Mutational trials of an 89-residue minibinder

The target was the reverse transcriptase/retrotransposon-derived protein RNase H-like domain-containing protein of Austropuccinia psidii MF-1.

Target sequence: MTEERVKAYEELEDSLTNAPFLLIPDSKVPFKLYIDACGEGLGAELHQTQIINDKSVEGPICFISRQIKPTEARYGESQVEFLCLVWSLEKLHYYLDGTVFDLITN

Starting binder sequence: EEEEEEELSELELVSEMIIYYGDETYPAKLYRRKDGEYFIEIPDDVPEEVTIDIAKSLGVNNILKDPKTGRRVLYDYFKEEEVEEIEEQ

This is the structural model for those sequences.
Amino acid sequence: MTEERVKAYEELEDSLTNAPFLLIPDSKVPFKLYIDACGEGLGAELHQTQIINDKSVEGPICFISRQIKPTEARYGESQVEFLCLVWSLEKLHYYLDGTVFDLITN
Amino acid sequence: EEEEEEELSELELVSEMIIYYGDETYPAKLYRRKDGEYFIEIPDDVPEEVTIDIAKSLGVNNILKDPKTGRRVLYDYFKEEEVEEIEEQ
Repeated sequence: MTEERVKAYEELEDSLTNAPFLLIPDSKVPFKLYIDACGEGLGAELHQTQIINDKSVEGPICFISRQIKPTEARYGESQVEFLCLVWSLEKLHYYLDGTVFDLITN
Repeated sequence: EEEEEEELSELELVSEMIIYYGDETYPAKLYRRKDGEYFIEIPDDVPEEVTIDIAKSLGVNNILKDPKTGRRVLYDYFKEEEVEEIEEQ
């Protein structure tokens, strides 16, 4: 087995073992919204802290991201976080509409 | 006609959230005005220094007190049509 094939196998194995585990959303638990943006892109993670086997476990529900559009370039680096908040609420409205959620920034 | 004043007073509640800052939490409401501006209302008993820091973490450059409601408001501007088209992607 060549070194190249061994390396490819190890990279695949690492990807499979390090993949994030997504929680199934529980509508009775408040959501946590993490936002982070830069001049190149917007990102958000929706989390919950659930009680699993009598332990408090925080984990992701979903991840969303997109690139900054040319029409958005007029926003300064500081203003892009607010764009990210507004955008994430539109994308995640199924989960967040009608709820009070936790907002976590940097 | 009082169209300008009516538009400034018309806010749609978009979302309610709990903002984390330091070891504290602060309730906040996000509103949208018809002209595409967004406003975040925070409690008016939050210290000014904390309000400034929250505004910075959210990327909001303006802080004022709404003279009609007395609420403290963090705001920034989005063009209504560009924001709507961008959000659909």

All structures and effects on binding described here were predicted by computation, and none was measured.

Trial 1. E16D/M17V/L58A shortened three binder side chains. E16 had rested on target V100 and M17 on target F101 and L103, while the backbones of E16 and L58 hydrogen-bonded to those of target F101 and F82, respectively. The predicted effect was strongly negative, and the starting sequence remained the working design. No reliable binding geometry emerged, possibly because the smaller residues buried too little nonpolar surface.

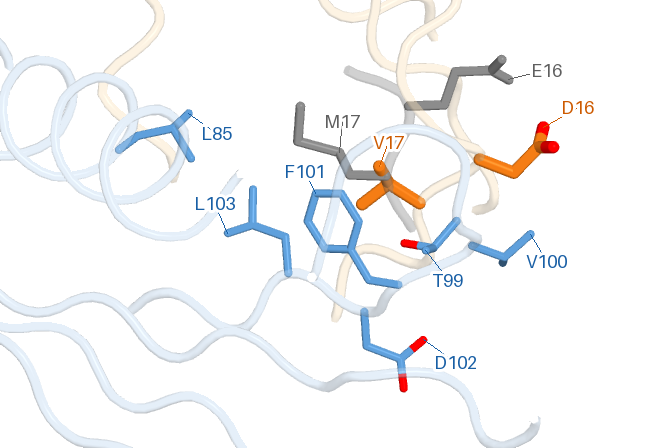
Binder E16D/M17V near target V100, F101 and L103, with old side chains in gray, new ones in orange and target residues in blue. The close-ups each come from a single predicted structure, whose polar contacts are dashed; the text goes by what most predictions agree on, which may be fewer bonds.

Trial 2. S57K/I86L replaced a serine that grazed target E81 and T105 and an isoleucine that lay against target K69. Predicted binding was essentially unchanged, and neither mutation was kept. K57 only brushed the target and L86 had no steady partner, suggesting that the contact with target K69 was dispensable.

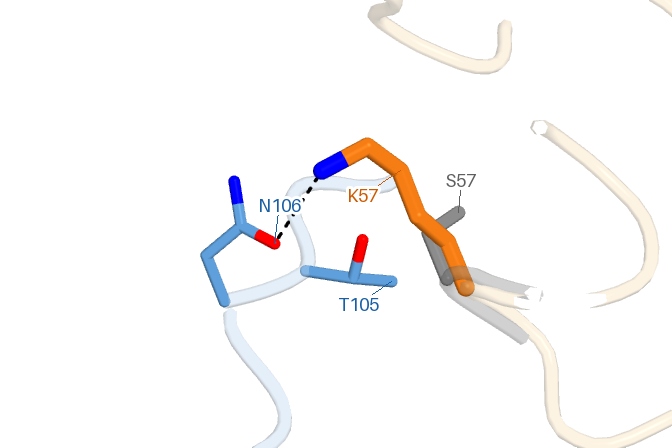
Binder S57K beside target T105 and N106.

Trial 3. M17Q/L58Y altered the methionine lying on target F101 and L103 and the leucine whose backbone bonded to target F82. The pair was predicted to weaken binding greatly and was discarded. The binder could not be placed with confidence. A polar amide may have suited the hydrophobic patch poorly, or the tyrosine may have been too bulky.

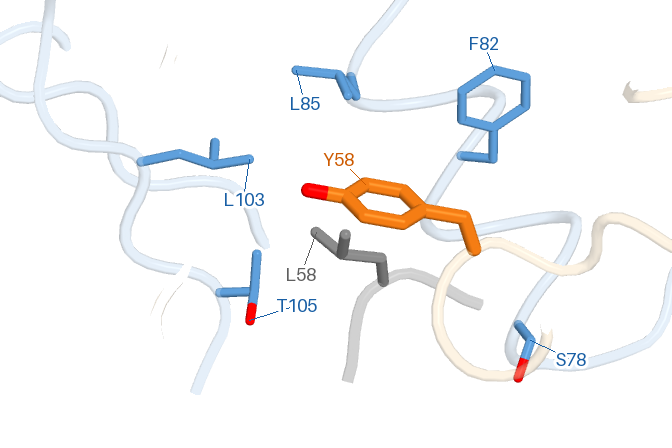
Binder L58Y among target F82, L85, L103 and T105.

Trial 4. G59L/V60M/I86D changed three loop residues. G59 had skimmed target S78, Q79, E81 and F82, while V60 contacted target F82 and I86 target K69. The variant was a far poorer predicted binder and was dropped. Its placement was uncertain, but the larger residues at 59 and 60 may have crowded the target helix.

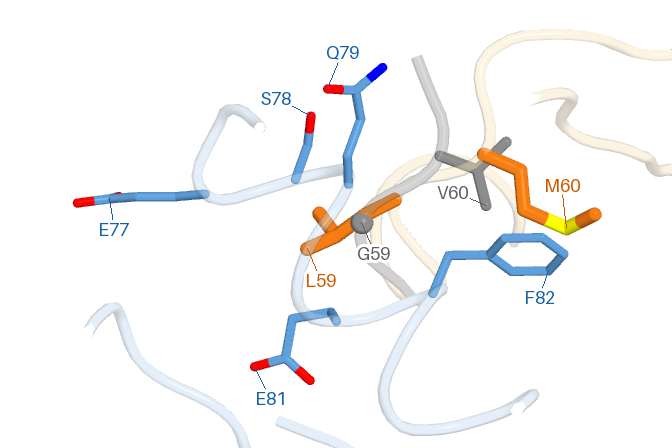
Binder G59L/V60M beside target S78, Q79, E81 and F82.

Trial 5. L58N/E88S replaced the leucine backbone-bonded to target F82 and a glutamate without a stable target contact. The change was expected to hurt considerably and was not adopted. N58 made only glancing contacts, the backbone bond disappeared, and binder M17 lost its packing with target L103. Since position 88 touched nothing steadily in either design, the polar side chain at 58 was the likelier cause.

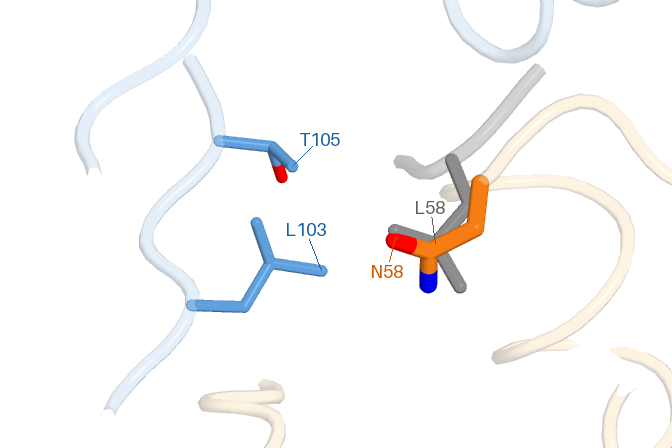
Binder L58N near target L103 and T105.

Trial 6. L58M/F78W/E82N altered the same leucine, a phenylalanine set against target Y75, F82, L83 and V86, and a glutamate salt-bridged to target R74. The predicted effect was neutral, so the working design stood. M58 kept the backbone bond, W78 traded target V86 for Q79, and the salt bridge vanished. The binder shifted, drawing its L30 and Y38 off target F82, while its V14 and S15 engaged target L96, D97 and G98. These gains and losses may have cancelled.

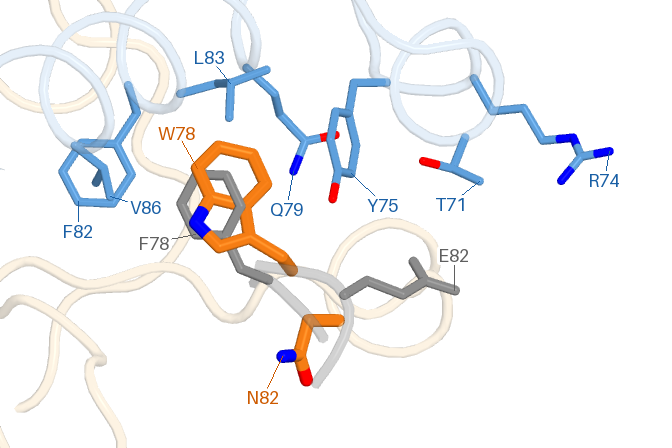
Binder F78W/E82N with target R74, Y75, Q79, F82, L83 and V86.

Trial 7. I18P/L58R/F78A changed an isoleucine that touched target V100 and paired its backbone with target F101 and L103, along with two residues contacting target F82. Binding was predicted to weaken sharply, and the set was rejected. No dependable complex was obtained. Proline lacks the amide hydrogen used in strand pairing, arginine adds charge and alanine offers little packing, so any of them could have contributed.

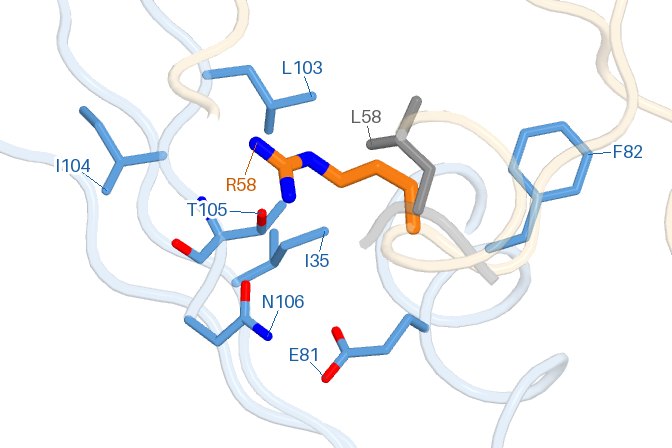
Binder L58R, laid onto the earlier design's pose, near target E81, F82, L103 and T105.

Trial 8. Y20V/F78L made two aromatic residues aliphatic. Y20 had hydrogen-bonded to target D102, packed against D102 and I104, and paired its backbone with L103. Binder F78 had contacted target Y75, F82, L83 and V86. The variant was a better predicted binder and became the working design. V20 kept the packing and backbone pairing, and L78 added target Q79. Binder S57 and Y77 gained hydrogen bonds to target T105 and Q79, respectively, although binder E16, I40 and D76 lost contacts. Valine's preference for strands or an easier fit of leucine against the target helix may have been responsible.

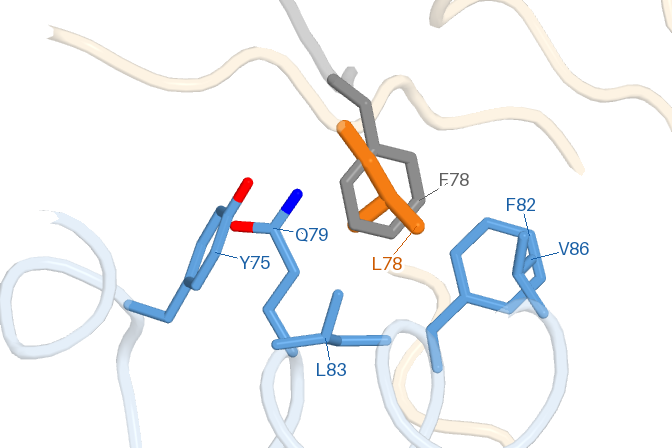
Binder F78L against target Y75, Q79, F82, L83 and V86.

Trial 9. In E16R/I19L/E87I, the original residues had, respectively, packed against target V100, brushed target L103 and brushed target K69. No appreciable change in binding was predicted, and the mutations were set aside. R16 still lay on target V100, and I87 had no lasting contact. L19 settled onto target L103 as binder M17 exchanged that residue for target L85, so packing was perhaps mostly redistributed.

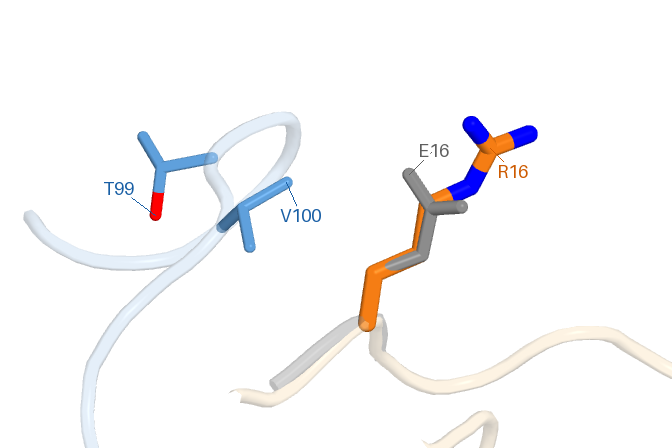
Binder E16R beside target T99 and V100.

Trial 10. V14L/I52G replaced a valine in marginal contact with target L89 and a helical isoleucine with no steady target partner. The variant was a comparable predicted binder and was not retained. Neither new residue engaged the target, which probably explained the indifference.

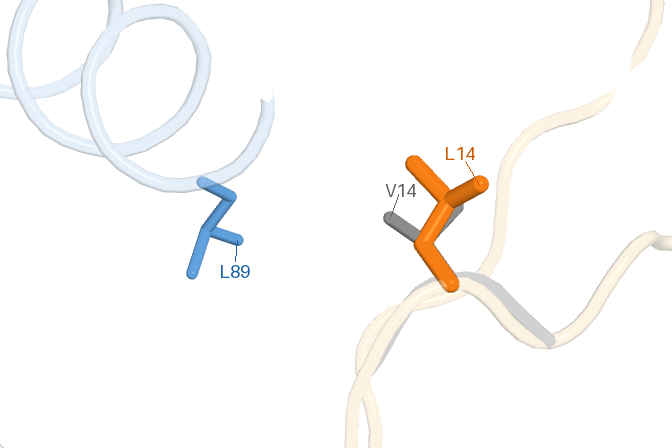
Binder V14L near target L89.

Trial 11. L58V/E80P/E84R changed the leucine backbone-bonded to target F82 and two glutamates in the binder's third helix that lacked stable target contacts. The predicted effect was positive, and all three mutations entered the working design. V58 preserved the bond, P80 had no steady contact, and R84 lightly touched target E90. Binder D76 regained packing with target Q79, and hydrogen bonds involving backbone atoms linked binder S57 to target T105 and binder E82 to target R66. Valine may have fitted more neatly, or removing negative charge may have helped seat the third helix.

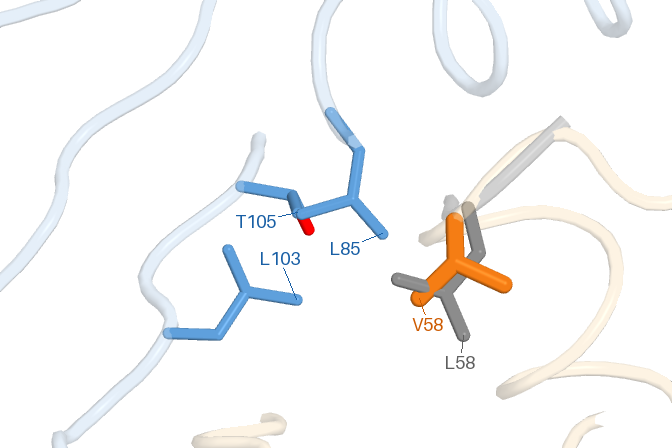
Binder L58V with target L85, L103 and T105.

Trial 12. M17F/I18V/Y77H altered the methionine on target F101 and L103, the isoleucine on target V100, and a tyrosine whose backbone bonded to target Q79. The combination was expected to hurt and was not kept. F17 and H77 retained their predecessors' contacts, whereas V18 kept its strand pairing but no longer packed against target V100. That loss, or the rigid ring at 17, may have loosened the fit.

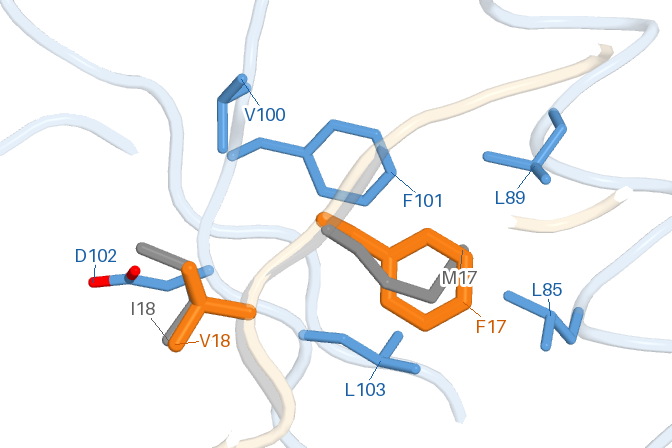
Binder M17F/I18V against target V100, F101 and L103.

Trial 13. L30I/V58M/L78I exchanged three hydrophobic residues that all contacted target F82, with L78 also reaching target Y75, Q79, L83 and V86. This gave a poorer predicted binder, and the working design stood. The binder shifted: I30 moved to target L89 and F101, I78 lost target V86, and binder Y38 left target F82, although M58 kept its backbone bond. New backbone bonds from binder V14 and E16 apparently did not compensate for the reduced packing on the target helix.

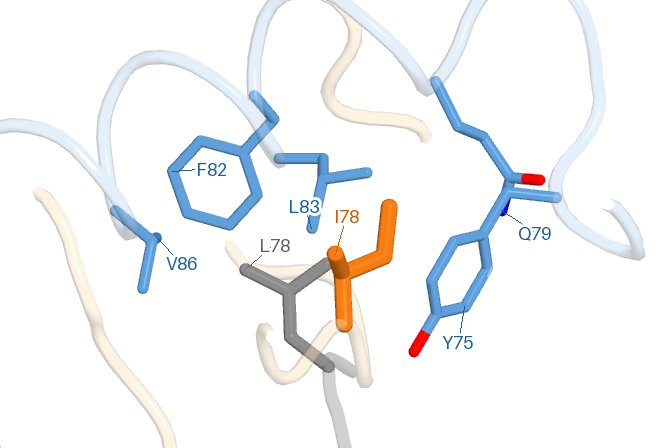
Binder L78I with target Y75, Q79, F82, L83 and V86.

Trial 14. L30Y/E82R replaced a leucine on target F82 and a glutamate that hydrogen-bonded to target R66 and Y75 and lay against target E72 and Y75. The predicted effect was strongly negative, and the pair was discarded. Y30 contacted target L89 instead, and R82 found no steady partner, even in the acidic target E72. Binder V58 also lost its bond to target F82. The larger ring may have disturbed that region, or arginine may have unseated the binder's third helix.

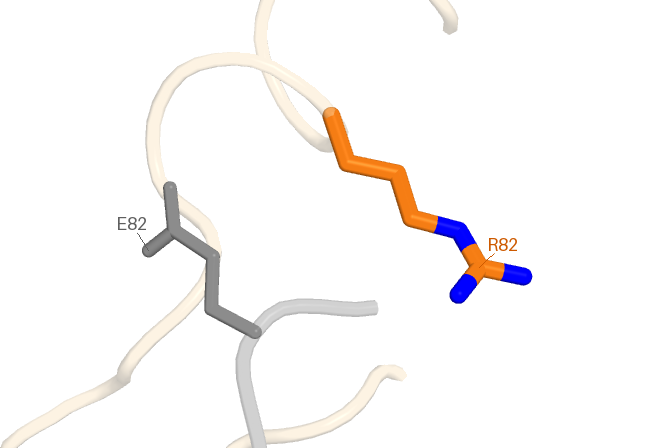
Binder E82R, with the old binder laid onto the new pose and no target residue close enough to be drawn.

Trial 15. E16K/Y38W/Y77N changed a glutamate skimming target T99, V100 and F101, a tyrosine on target F82 and V86, and the tyrosine backbone-bonded to target Q79. The set was predicted to weaken binding substantially and was rejected. K16 packed against target V100 and W38 kept both partners, but N77 lost the hydrogen bond. Binder D76 also lost packing with target Q79, and binder E82 its bond to target R66, suggesting that this stretch of the binder had loosened.

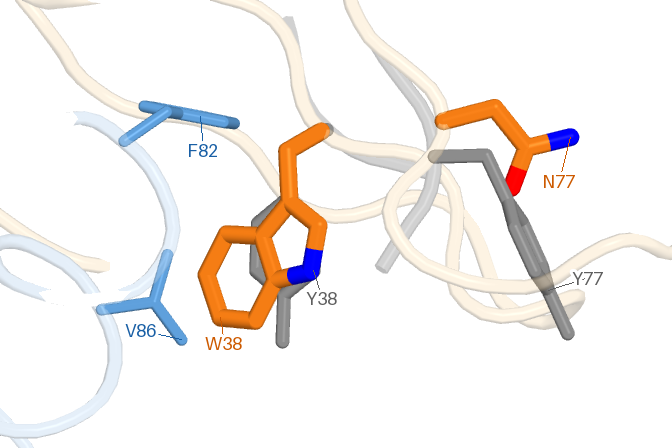
Binder Y38W/Y77N with target F82 and V86.

Trial 16. M17Q/Y38F replaced the methionine on target F101 and L103 and removed the hydroxyl from the tyrosine on target F82 and V86. The result was a much poorer predicted binder and was not adopted. Both new residues kept the same partners, so their contacts did not explain the decline. Burying a polar glutamine may have been costly, as may the loss of contacts from binder L78 to target Q79 and from binder E82 and E85 to target R66.

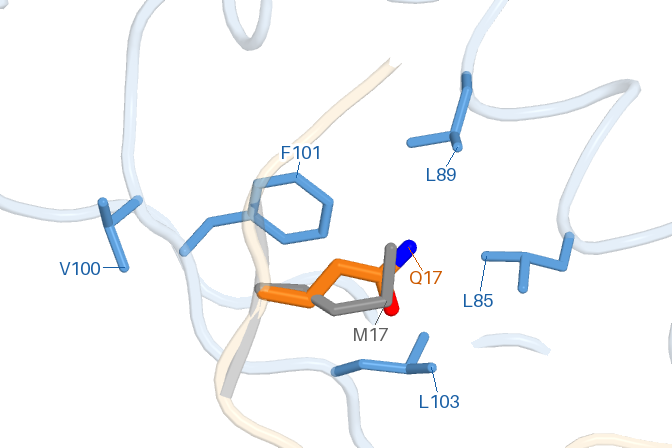
Binder M17Q among target L85, L89, F101 and L103.

The best design came from trial 11 and carried Y20V/L58V/F78L/E80P/E84R. It was a far better predicted binder than the starting design, with a confidently modelled interface.

Final binder sequence: EEEEEEELSELELVSEMIIVYGDETYPAKLYRRKDGEYFIEIPDDVPEEVTIDIAKSVGVNNILKDPKTGRRVLYDYLKPEEVREIEEQ

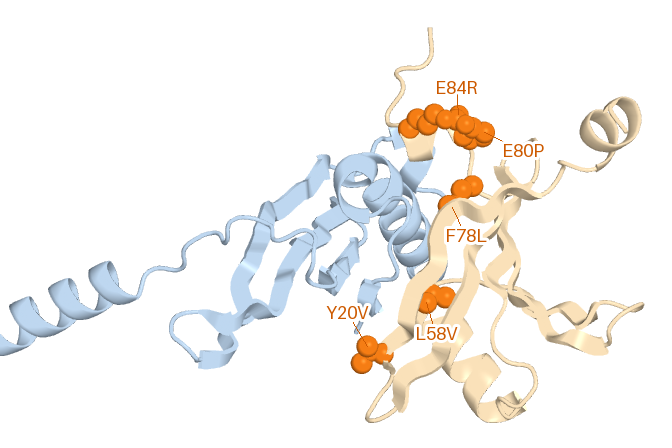
The whole final complex, with the target in pale blue, the binder in pale orange and side chains that differ from the start as orange spheres.

Overall, the predictions favored a binder that paired a strand with target F101 to L103 and surrounded target F82 with hydrophobic side chains. Because mutations were always combined, preferences at single positions remained inferences. On the binder strand, the favored residues were flexible, nonpolar M17 against target F101 and L103, and β-branched I18 and V20 against target V100 and I104, respectively. Binder L30, Y38, V60 and L78 covered target F82, and binder position 58 appeared to prefer a medium-sized nonpolar residue, with valine in the best design. Polar contacts bordered this core: binder D76 and Y77 with target Q79, binder E82 with target R66 and Y75, and salt bridges from binder R32 and E85 to target E90 and K91, respectively.

The predictions disfavored combinations that replaced binder M17, L30 or Y38, put proline in the pairing strand, enlarged positions 59 and 60, or placed a very small, polar, charged or aromatic residue at 58. Substitutions at the peripheral binder positions 14 and 87 appeared tolerated but brought no predicted gain.